An antibody Fv against an AsnC/Lrp ligand binding domain

The binder covers a lysine-rich surface made of a helix, a neighbouring strand and nearby loops. This surface belongs to a transcription regulator AsnC/Lrp ligand binding domain-containing protein from a marine metagenome. All structures and binding outcomes here are computed predictions, and none has been measured.

Target sequence: MIGSGTITKFTIEEGGGQPEALVLVSADSSIDTSKVSLKLTKLNGIKKIYEITGQYDICVIIQAPTINEINVCIDDLRKISGVTDTNTVIILKTIS

Starting design: VH: EVKLHQSGAELVNPGASVKISCKAPGYTFTNNVIEWVKQRPGHGLEWIGEISPKFGLINYNEKFKDKATFTADTSSNTAYMQLSSLTSDDSAVYYCAKGNFRYWGQGTTVTVSS VL: DIELTQSPSSMYASLGERVTITCKASQDVSDEFNWFQQKPGKSPKTLIYHTDNLLDGVPSRFSGSGSGQDYSLIISSLEFEDMGIYYCLQDYITSITFGGGTKLELK

Computed backbone of the complex, before any changes:
């Protein structure tokens, strides 16, 4: 069942949460980071965007009704011009 | 199948204003940017601009920044485009679209009388 | 201010024929390129996003290719339902622009 990659019904029960992912994004230094952030806001499933300091330039929180929709959003994010690197973290559980 | 529903055709006088509505399902409205497009025979398609209700972002094509005004009402899941100071050049079919143009409204025909 | 030059502006083709429509951008758009179809009296329908990705429900006879400034839409075997006008668009960082359209008619 789990090996198929299809829904193993993964219910996030607390807080009424949908599946979430956190993606750290490096932006091309020749492009204004805010322009890359603007492009990212156009993707389906973007919950929050932060322009950050350190190793990465942008942190994106993705939330969607299904894990498949999160994966589509992550794939589309990687195709955005100006995105040079990503580090994706799937949020297994939200504690609130 | 996501559907965008636009307001009906408009016949207006030169110099007037018109406001076109675009209604979307609630989940997809707040999580998407709404795009606005103008289509005239012989002039092709022109991007007017976009509004993100969720992020408070409005971005106009420079050519339309003095012509078009975008607003959104999240309580009714409706985006609006107002066109001001209408001339015959504003006679066109206007579309809304979302999901990076994956879903389009049915179009709203605006006719500016001479 | 990225201009898209779409070719041809119109064409006739026979059922079963391979059809290729091209679009050239005035600068490199890094594969940020989409194709959509519009039938008379109908709203546009997107076929392909990001150069070569088919939207769900689009027949597999449609494909896209290209890079840099040069992009193509291919219909491998034309069907009657494929008649209409085809448009390209780019959504590279600066702005969104459209090609002039290609009217595809049955020979």
């Amino acid at each position: 069942m789990i090996g198929s990659g299809t829904i193993t019904k993964f219910t996030i029960e607390e807080g009424g949460g949908q599946p979430e992912a956190l993606v750290l994004v490096s932006a091309d230094s020749s492009i204004d980071t805010s322009k890359v952030s603007l492009k990212l806001t156009k993707l389906n499933g973007i919950k929050k965007i932060y322009e950050i300091t350190g190793q990465y330039d942008i942190c994106v929180i993705i939330q969607a009704p299904t894990i498949n929709e999160i994966n589509v959003c992550i794939d589309d994010l990687r195709k955005i011009s100006g995105v040079t690197d990503t580090n994706t973290v799937i949020i297994l559980k939200t504690i609130s | 199948e996501v559907k965008l529903h636009q307001s009906g055709a408009e016949l207006v006088n030169p110099g007037a204003s018109v406001k076109i509505s675009c209604k979307a399902p609630g989940y997809t409205f707040t999580n998407n940017v709404i795009e606005w497009v103008k289509q005239r025979p012989g002039h092709g398609l022109e991007w007017i601009g976009e509004i993100s209700p969720k992020f408070g972002l409005i971005n106009y094509n420079e050519k339309f920044k003095d012509k078009a005004t975008f607003t959104a009402d999240t309580s009714s899941n409706t985006a609006y485009m107002q066109l001001s100071s209408l001339t015959s050049d504003d006679s066109a079919v206007y579309y809304c679209a979302k999901g990076n143009f994956r879903y389009w409204g049915q179009g709203t025909t605006v006719t500016v009388s001479s | 201010d990225i201009e898209l030059t779409q070719s041809p502006s119109s064409m006739y083709a026979s059922l079963g024929e391979r059809v290729t429509i091209t679009c050239k951008a005035s600068q490199d758009v890094s594969d940020e390129f989409n194709w959509f179809q519009q039938k008379p009296g109908k709203s546009p329908k997107t076929l392909i996003y990001h150069t070569d990705n088919l939207l769900d429900g689009v027949p597999s006879r449609f494909s896209g290719s290209g890079s840099g400034q040069d992009y193509s839409l291919i219909i491998s075997s034309l069907e009657f339902e494929d008649m209409g006008i085809y448009y390209c668009l780019q959504d590279y960082i600066t702005s969104i622009t459209f090609g002039g359209g290609t009217k595809l008619e049955l020979k």

Binder residues are marked HC (heavy chain) or LC (light chain), and unmarked residues are the target's. Numbering runs sequentially along each chain.

At the start, HC E35 and HC E50 form salt bridges with K42 on the target helix, while LC E32 and LC D91 pair with K39. HC F55 lies against T41, I46 and K47. Each variant is built on the running best and compared with it.

1. LC I96K, in CDR-L3, leaves predicted affinity about the same. The isoleucine only grazes K42, and the lysine puts a like charge near it. New contacts elsewhere, including HC N59 with L38, may offset any repulsion. The starting design remains the running best.

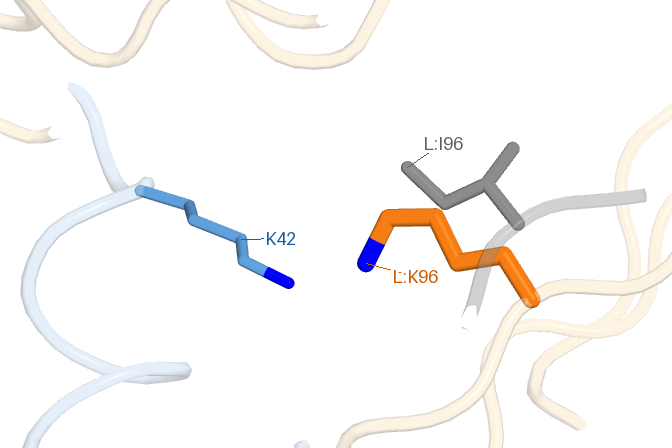
LC I96K near target K42, with the old side chain gray, the new one orange and target residues blue. Dashes in these pictures mark polar contacts in a single prediction; a bond that most other predictions lack is treated as absent in the text.

2. HC F55G, in CDR-H2, ranks lower. Glycine removes the ring that rests on T41, I46 and K47, and the binder can no longer be placed with confidence. The ring probably helps anchor it.

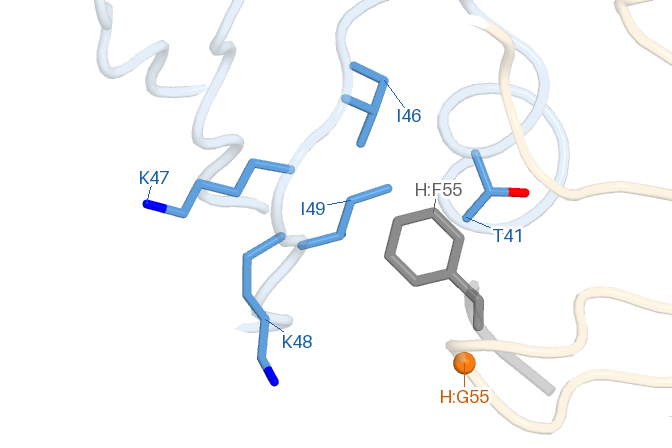
HC F55G with target T41, I46, K47, K48 and I49.

3. With HC E35R, in CDR-H1, predicted affinity falls. The glutamate forms a salt bridge with K42, whereas arginine would offer that lysine another positive charge. Repulsion is a likely cause, but the modelled complex is too uncertain to show it.

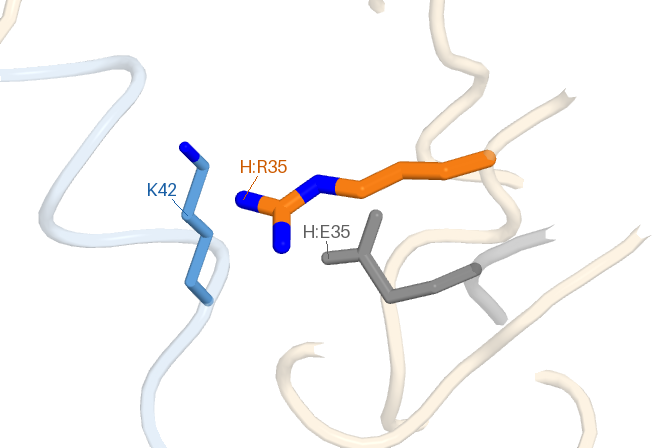
HC E35R with target K42.

4. LC I96L is predicted to boost binding and becomes the running best. Leucine, like isoleucine, only brushes K42, so its own contacts do not explain the gain. Elsewhere, HC N31 gains a hydrogen bond to N44, and HC N100 gains one to the K42 backbone.

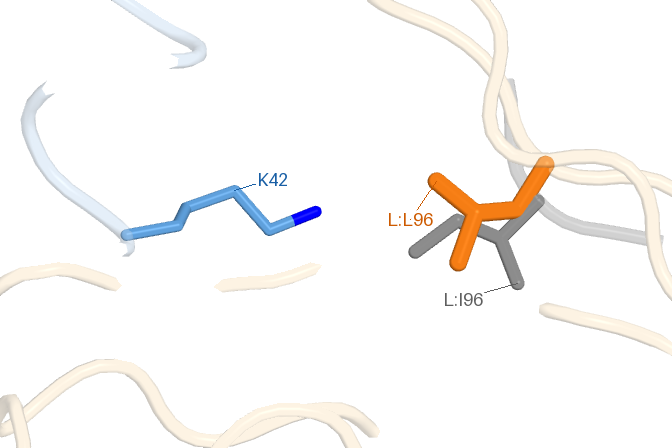
LC I96L with target K42.

5. HC F55Y together with LC D91N, in CDR-L3, gives a far poorer predicted binder. Tyrosine keeps T41 but trades I46 for I49, to whose backbone it hydrogen-bonds. Asparagine keeps the backbone hydrogen bond to K39 but lacks the charge for the salt bridge. Either edit could be responsible, and both are dropped.

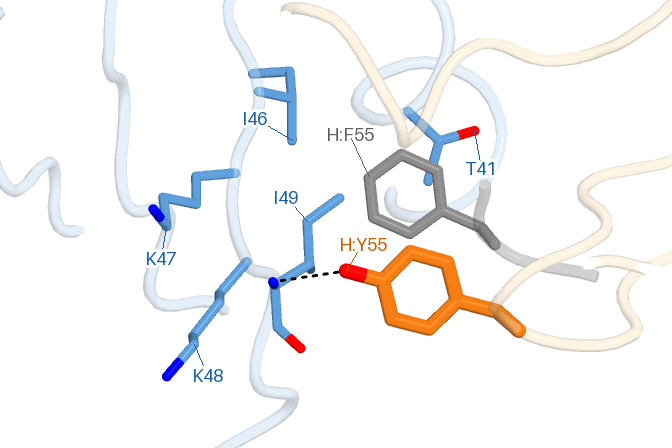
HC F55Y with target T41, I46, K47, K48 and I49.

6. After LC L96G, predicted binding is essentially unchanged. The faint contact with K42 disappears, while HC contacts are gained at L38 and lost at N44. This position seems to supply little direct contact, and leucine stays.

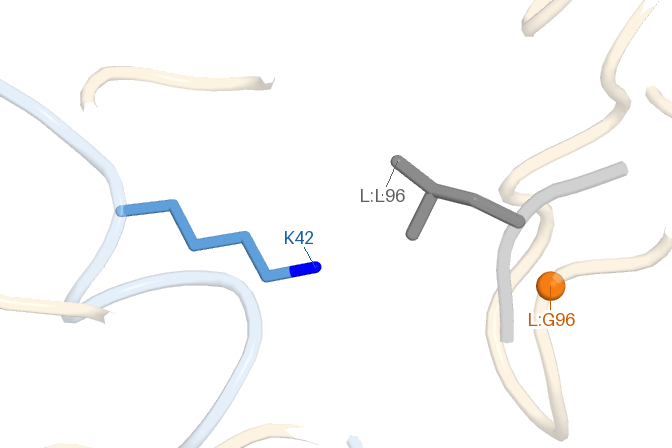
LC L96G with target K42.

7. Predicted affinity rises with LC I93D, in CDR-L3, making this the running best. Isoleucine leans on K35, whereas aspartate hydrogen-bonds to K39 through its own backbone. The binder resettles: HC V33 and HC E50 meet L38, HC L57 reaches S37, and HC F29 leaves N44, G45 and A64. An acid plausibly suits the nearby lysines, although it forms no salt bridge.

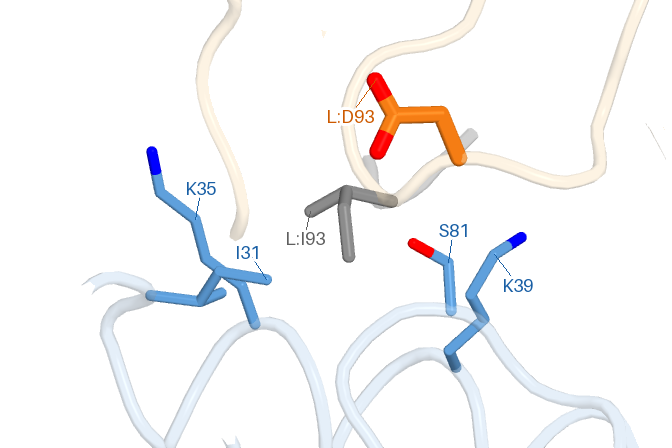
LC I93D with target I31, K35, K39 and S81.

8. LC Y92I, in CDR-L3, is predicted to diminish binding. Both residues touch S81 and make a backbone hydrogen bond to K39. However, HC V33 loses L38, HC L57 loses S37, and HC F29 returns to N44 and G45. A flat ring may support the new seating better than a branched side chain does.

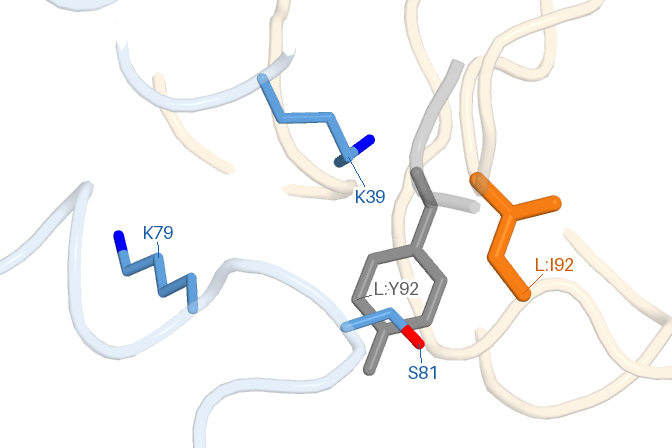
LC Y92I with target K39, K79 and S81.

9. Combining HC E35G and LC Y92V makes predicted binding far weaker. Glycine gives up the salt bridge with K42, while valine keeps the backbone bond to K39 but loses S81. The binder also moves. Both losses could matter, and this variant cannot separate them.

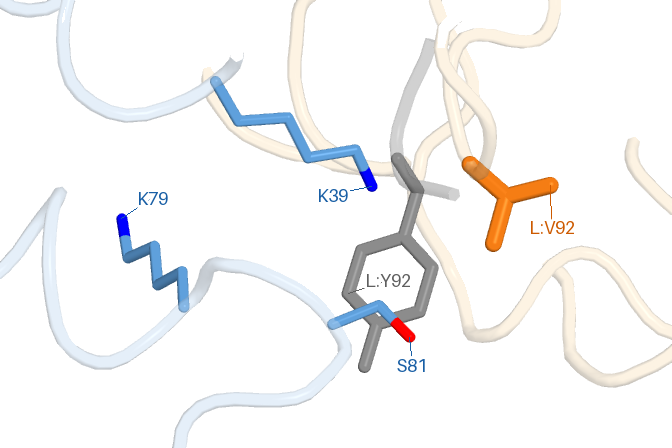
LC Y92V with target K39, K79 and S81.

10. HC N100S, in CDR-H3, paired with LC S30N, in CDR-L1, ranks higher, and both edits enter the running best. HC 100 only skims K42 before and after, and the new LC asparagine comes just within reach of K79. Such light contacts do not explain the gain or assign it to either edit.

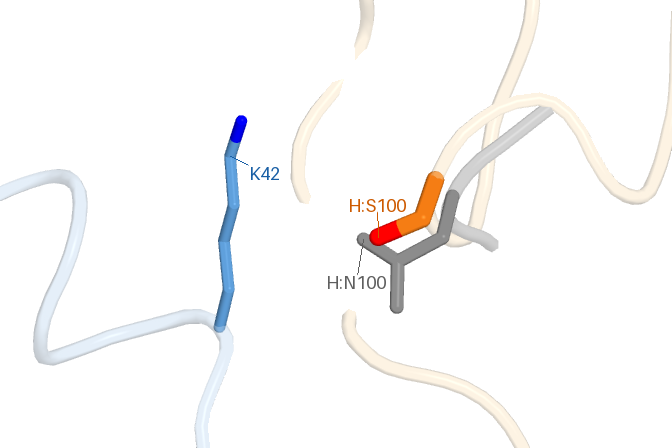
HC N100S with target K42.

11. HC F55L ranks far lower. In the running best, phenylalanine spans T41 and the stretch from I46 to I49. Leucine loses I46 and K47, and the binder slips, breaking the hydrogen bond from HC S52 to T41. Hydrophobicity alone appears insufficient without the breadth of the ring.

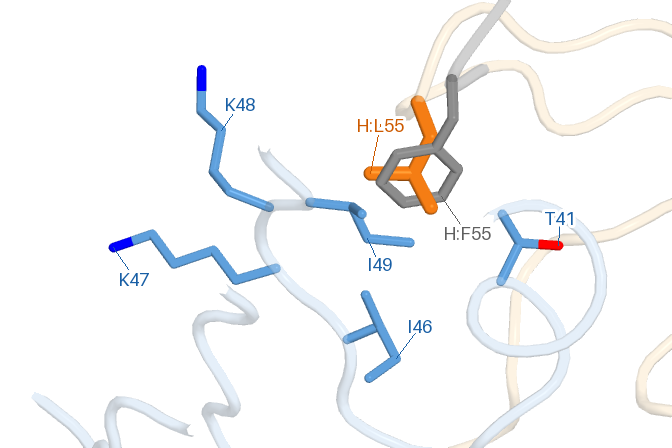
HC F55L with target T41, I46, K47, K48 and I49.

12. When HC F55L is joined by LC T94D, in CDR-L3, predicted affinity falls steeply. Leucine leaves the strand for S37, L38 and T41 as the binder moves. Aspartate replaces threonine's contacts with K35 and K39 by a salt bridge to K35. That bridge does not rescue the leucine design, and the aspartate's effect alone is unknown.

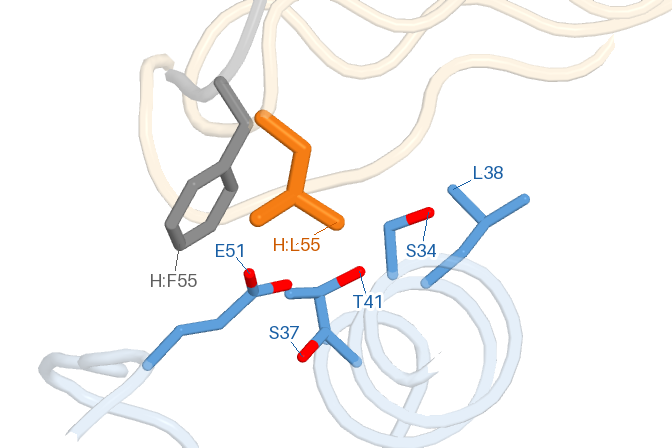
HC F55L with target S34, S37, L38, T41 and E51, the old binder laid onto the new pose.

13. LC D91Q yields a poorer predicted binder. Aspartate makes a backbone hydrogen bond to K39, but glutamine hardly reaches that residue, and the repositioned HC loses contacts with L38 and T41. A short acidic side chain may fit better beside this lysine, even though the running best shows no salt bridge here.

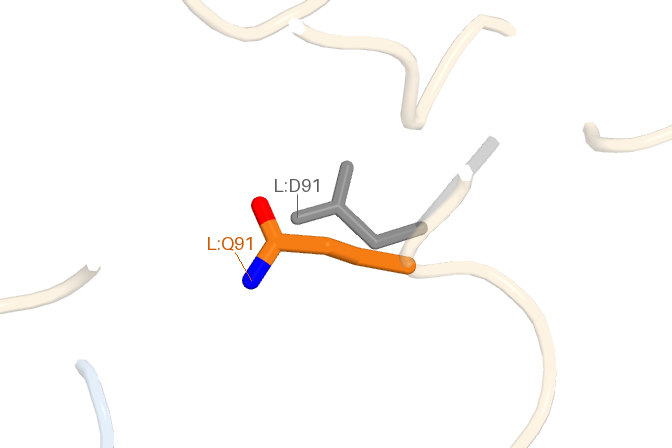
LC D91Q, with no target residue close enough to be drawn.

14. Predicted binding is weaker with HC L57Y, in CDR-H2. Leucine sits against S37 and L38. Tyrosine keeps L38 and hydrogen-bonds to T41, but the binder is displaced, and HC S52 loses its own bond to T41. The ring is probably too bulky for this spot.

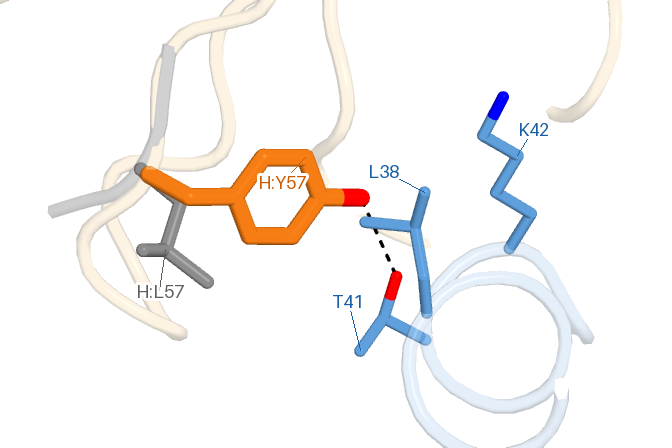
HC L57Y with target L38, T41 and K42, the old binder laid onto the new pose.

15. HC I58P, in CDR-H2, is predicted to diminish binding sharply. Isoleucine has only a marginal contact with L38 and proline makes no lasting one, so little is lost directly. Proline restricts the backbone and removes an amide hydrogen, which may distort the segment carrying HC F55 and HC L57. The binder moves, and HC V33 and HC E50 lose L38.

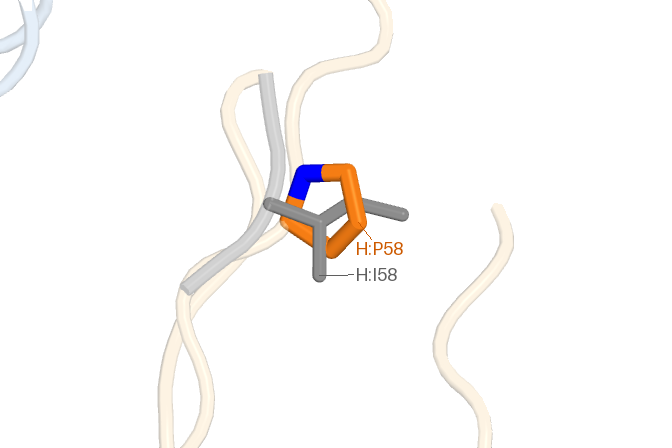
HC I58P, with no target residue close enough to be drawn.

16. HC F55G, now made on the current running best, ranks far lower. All of the ring's contacts with T41 and I46 through I49 vanish, and HC V33 comes away from L38 and K42 as the binder changes position. As in variant 2, the ring appears to serve as an anchor.

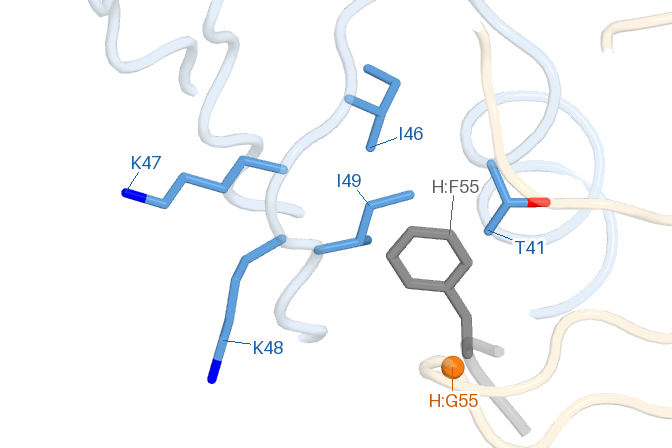
HC F55G with target T41, I46, K47, K48 and I49.

17. With LC Y92F, predicted affinity holds roughly steady, and the running best keeps its tyrosine. Phenylalanine preserves the contact with S81 and the backbone bond to K39. Taken with the isoleucine and valine variants, this suggests that the ring matters and the hydroxyl is dispensable.

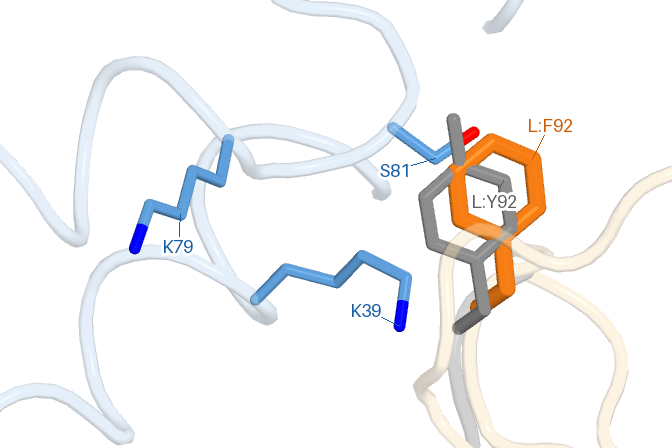
LC Y92F with target K39, K79 and S81.

The best design overall is variant 10, which carries HC N100S, LC S30N, LC I93D and LC I96L. It ranks far higher than the start, and its interface is predicted with confidence.

Final design: VH: EVKLHQSGAELVNPGASVKISCKAPGYTFTNNVIEWVKQRPGHGLEWIGEISPKFGLINYNEKFKDKATFTADTSSNTAYMQLSSLTSDDSAVYYCAKGSFRYWGQGTTVTVSS VL: DIELTQSPSSMYASLGERVTITCKASQDVNDEFNWFQQKPGKSPKTLIYHTDNLLDGVPSRFSGSGSGQDYSLIISSLEFEDMGIYYCLQDYDTSLTFGGGTKLELK

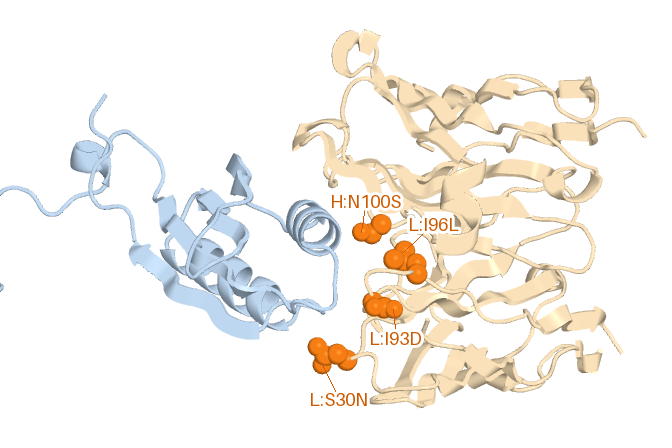
The whole final complex, with the target pale blue, the binder pale orange and the side chains that differ from the start as orange spheres.

The predictions favor a binder that surrounds the helix lysines with acids and lays a ring across the neighbouring strand. K42 pairs with HC E35 and HC E50. K39 is held by backbone hydrogen bonds from LC 91 to 93, with aspartate favored at LC 91 and LC 93, and an aromatic ring at LC 92 against S81. Phenylalanine is preferred at HC 55, covering T41 and I46 through I49. Around L38, HC V33 and HC L57 supply compact hydrophobic side chains, while HC S52 hydrogen-bonds to T41. LC 96 needs no direct grip on the target.

The predictions argue against a smaller side chain at HC 55, a positive charge at HC 35, tyrosine at HC 57, proline at HC 58, glutamine at LC 91 and branched aliphatic residues at LC 92. They also caution against valuing a new hydrogen bond or salt bridge when it comes with a looser hold on L38 and T41.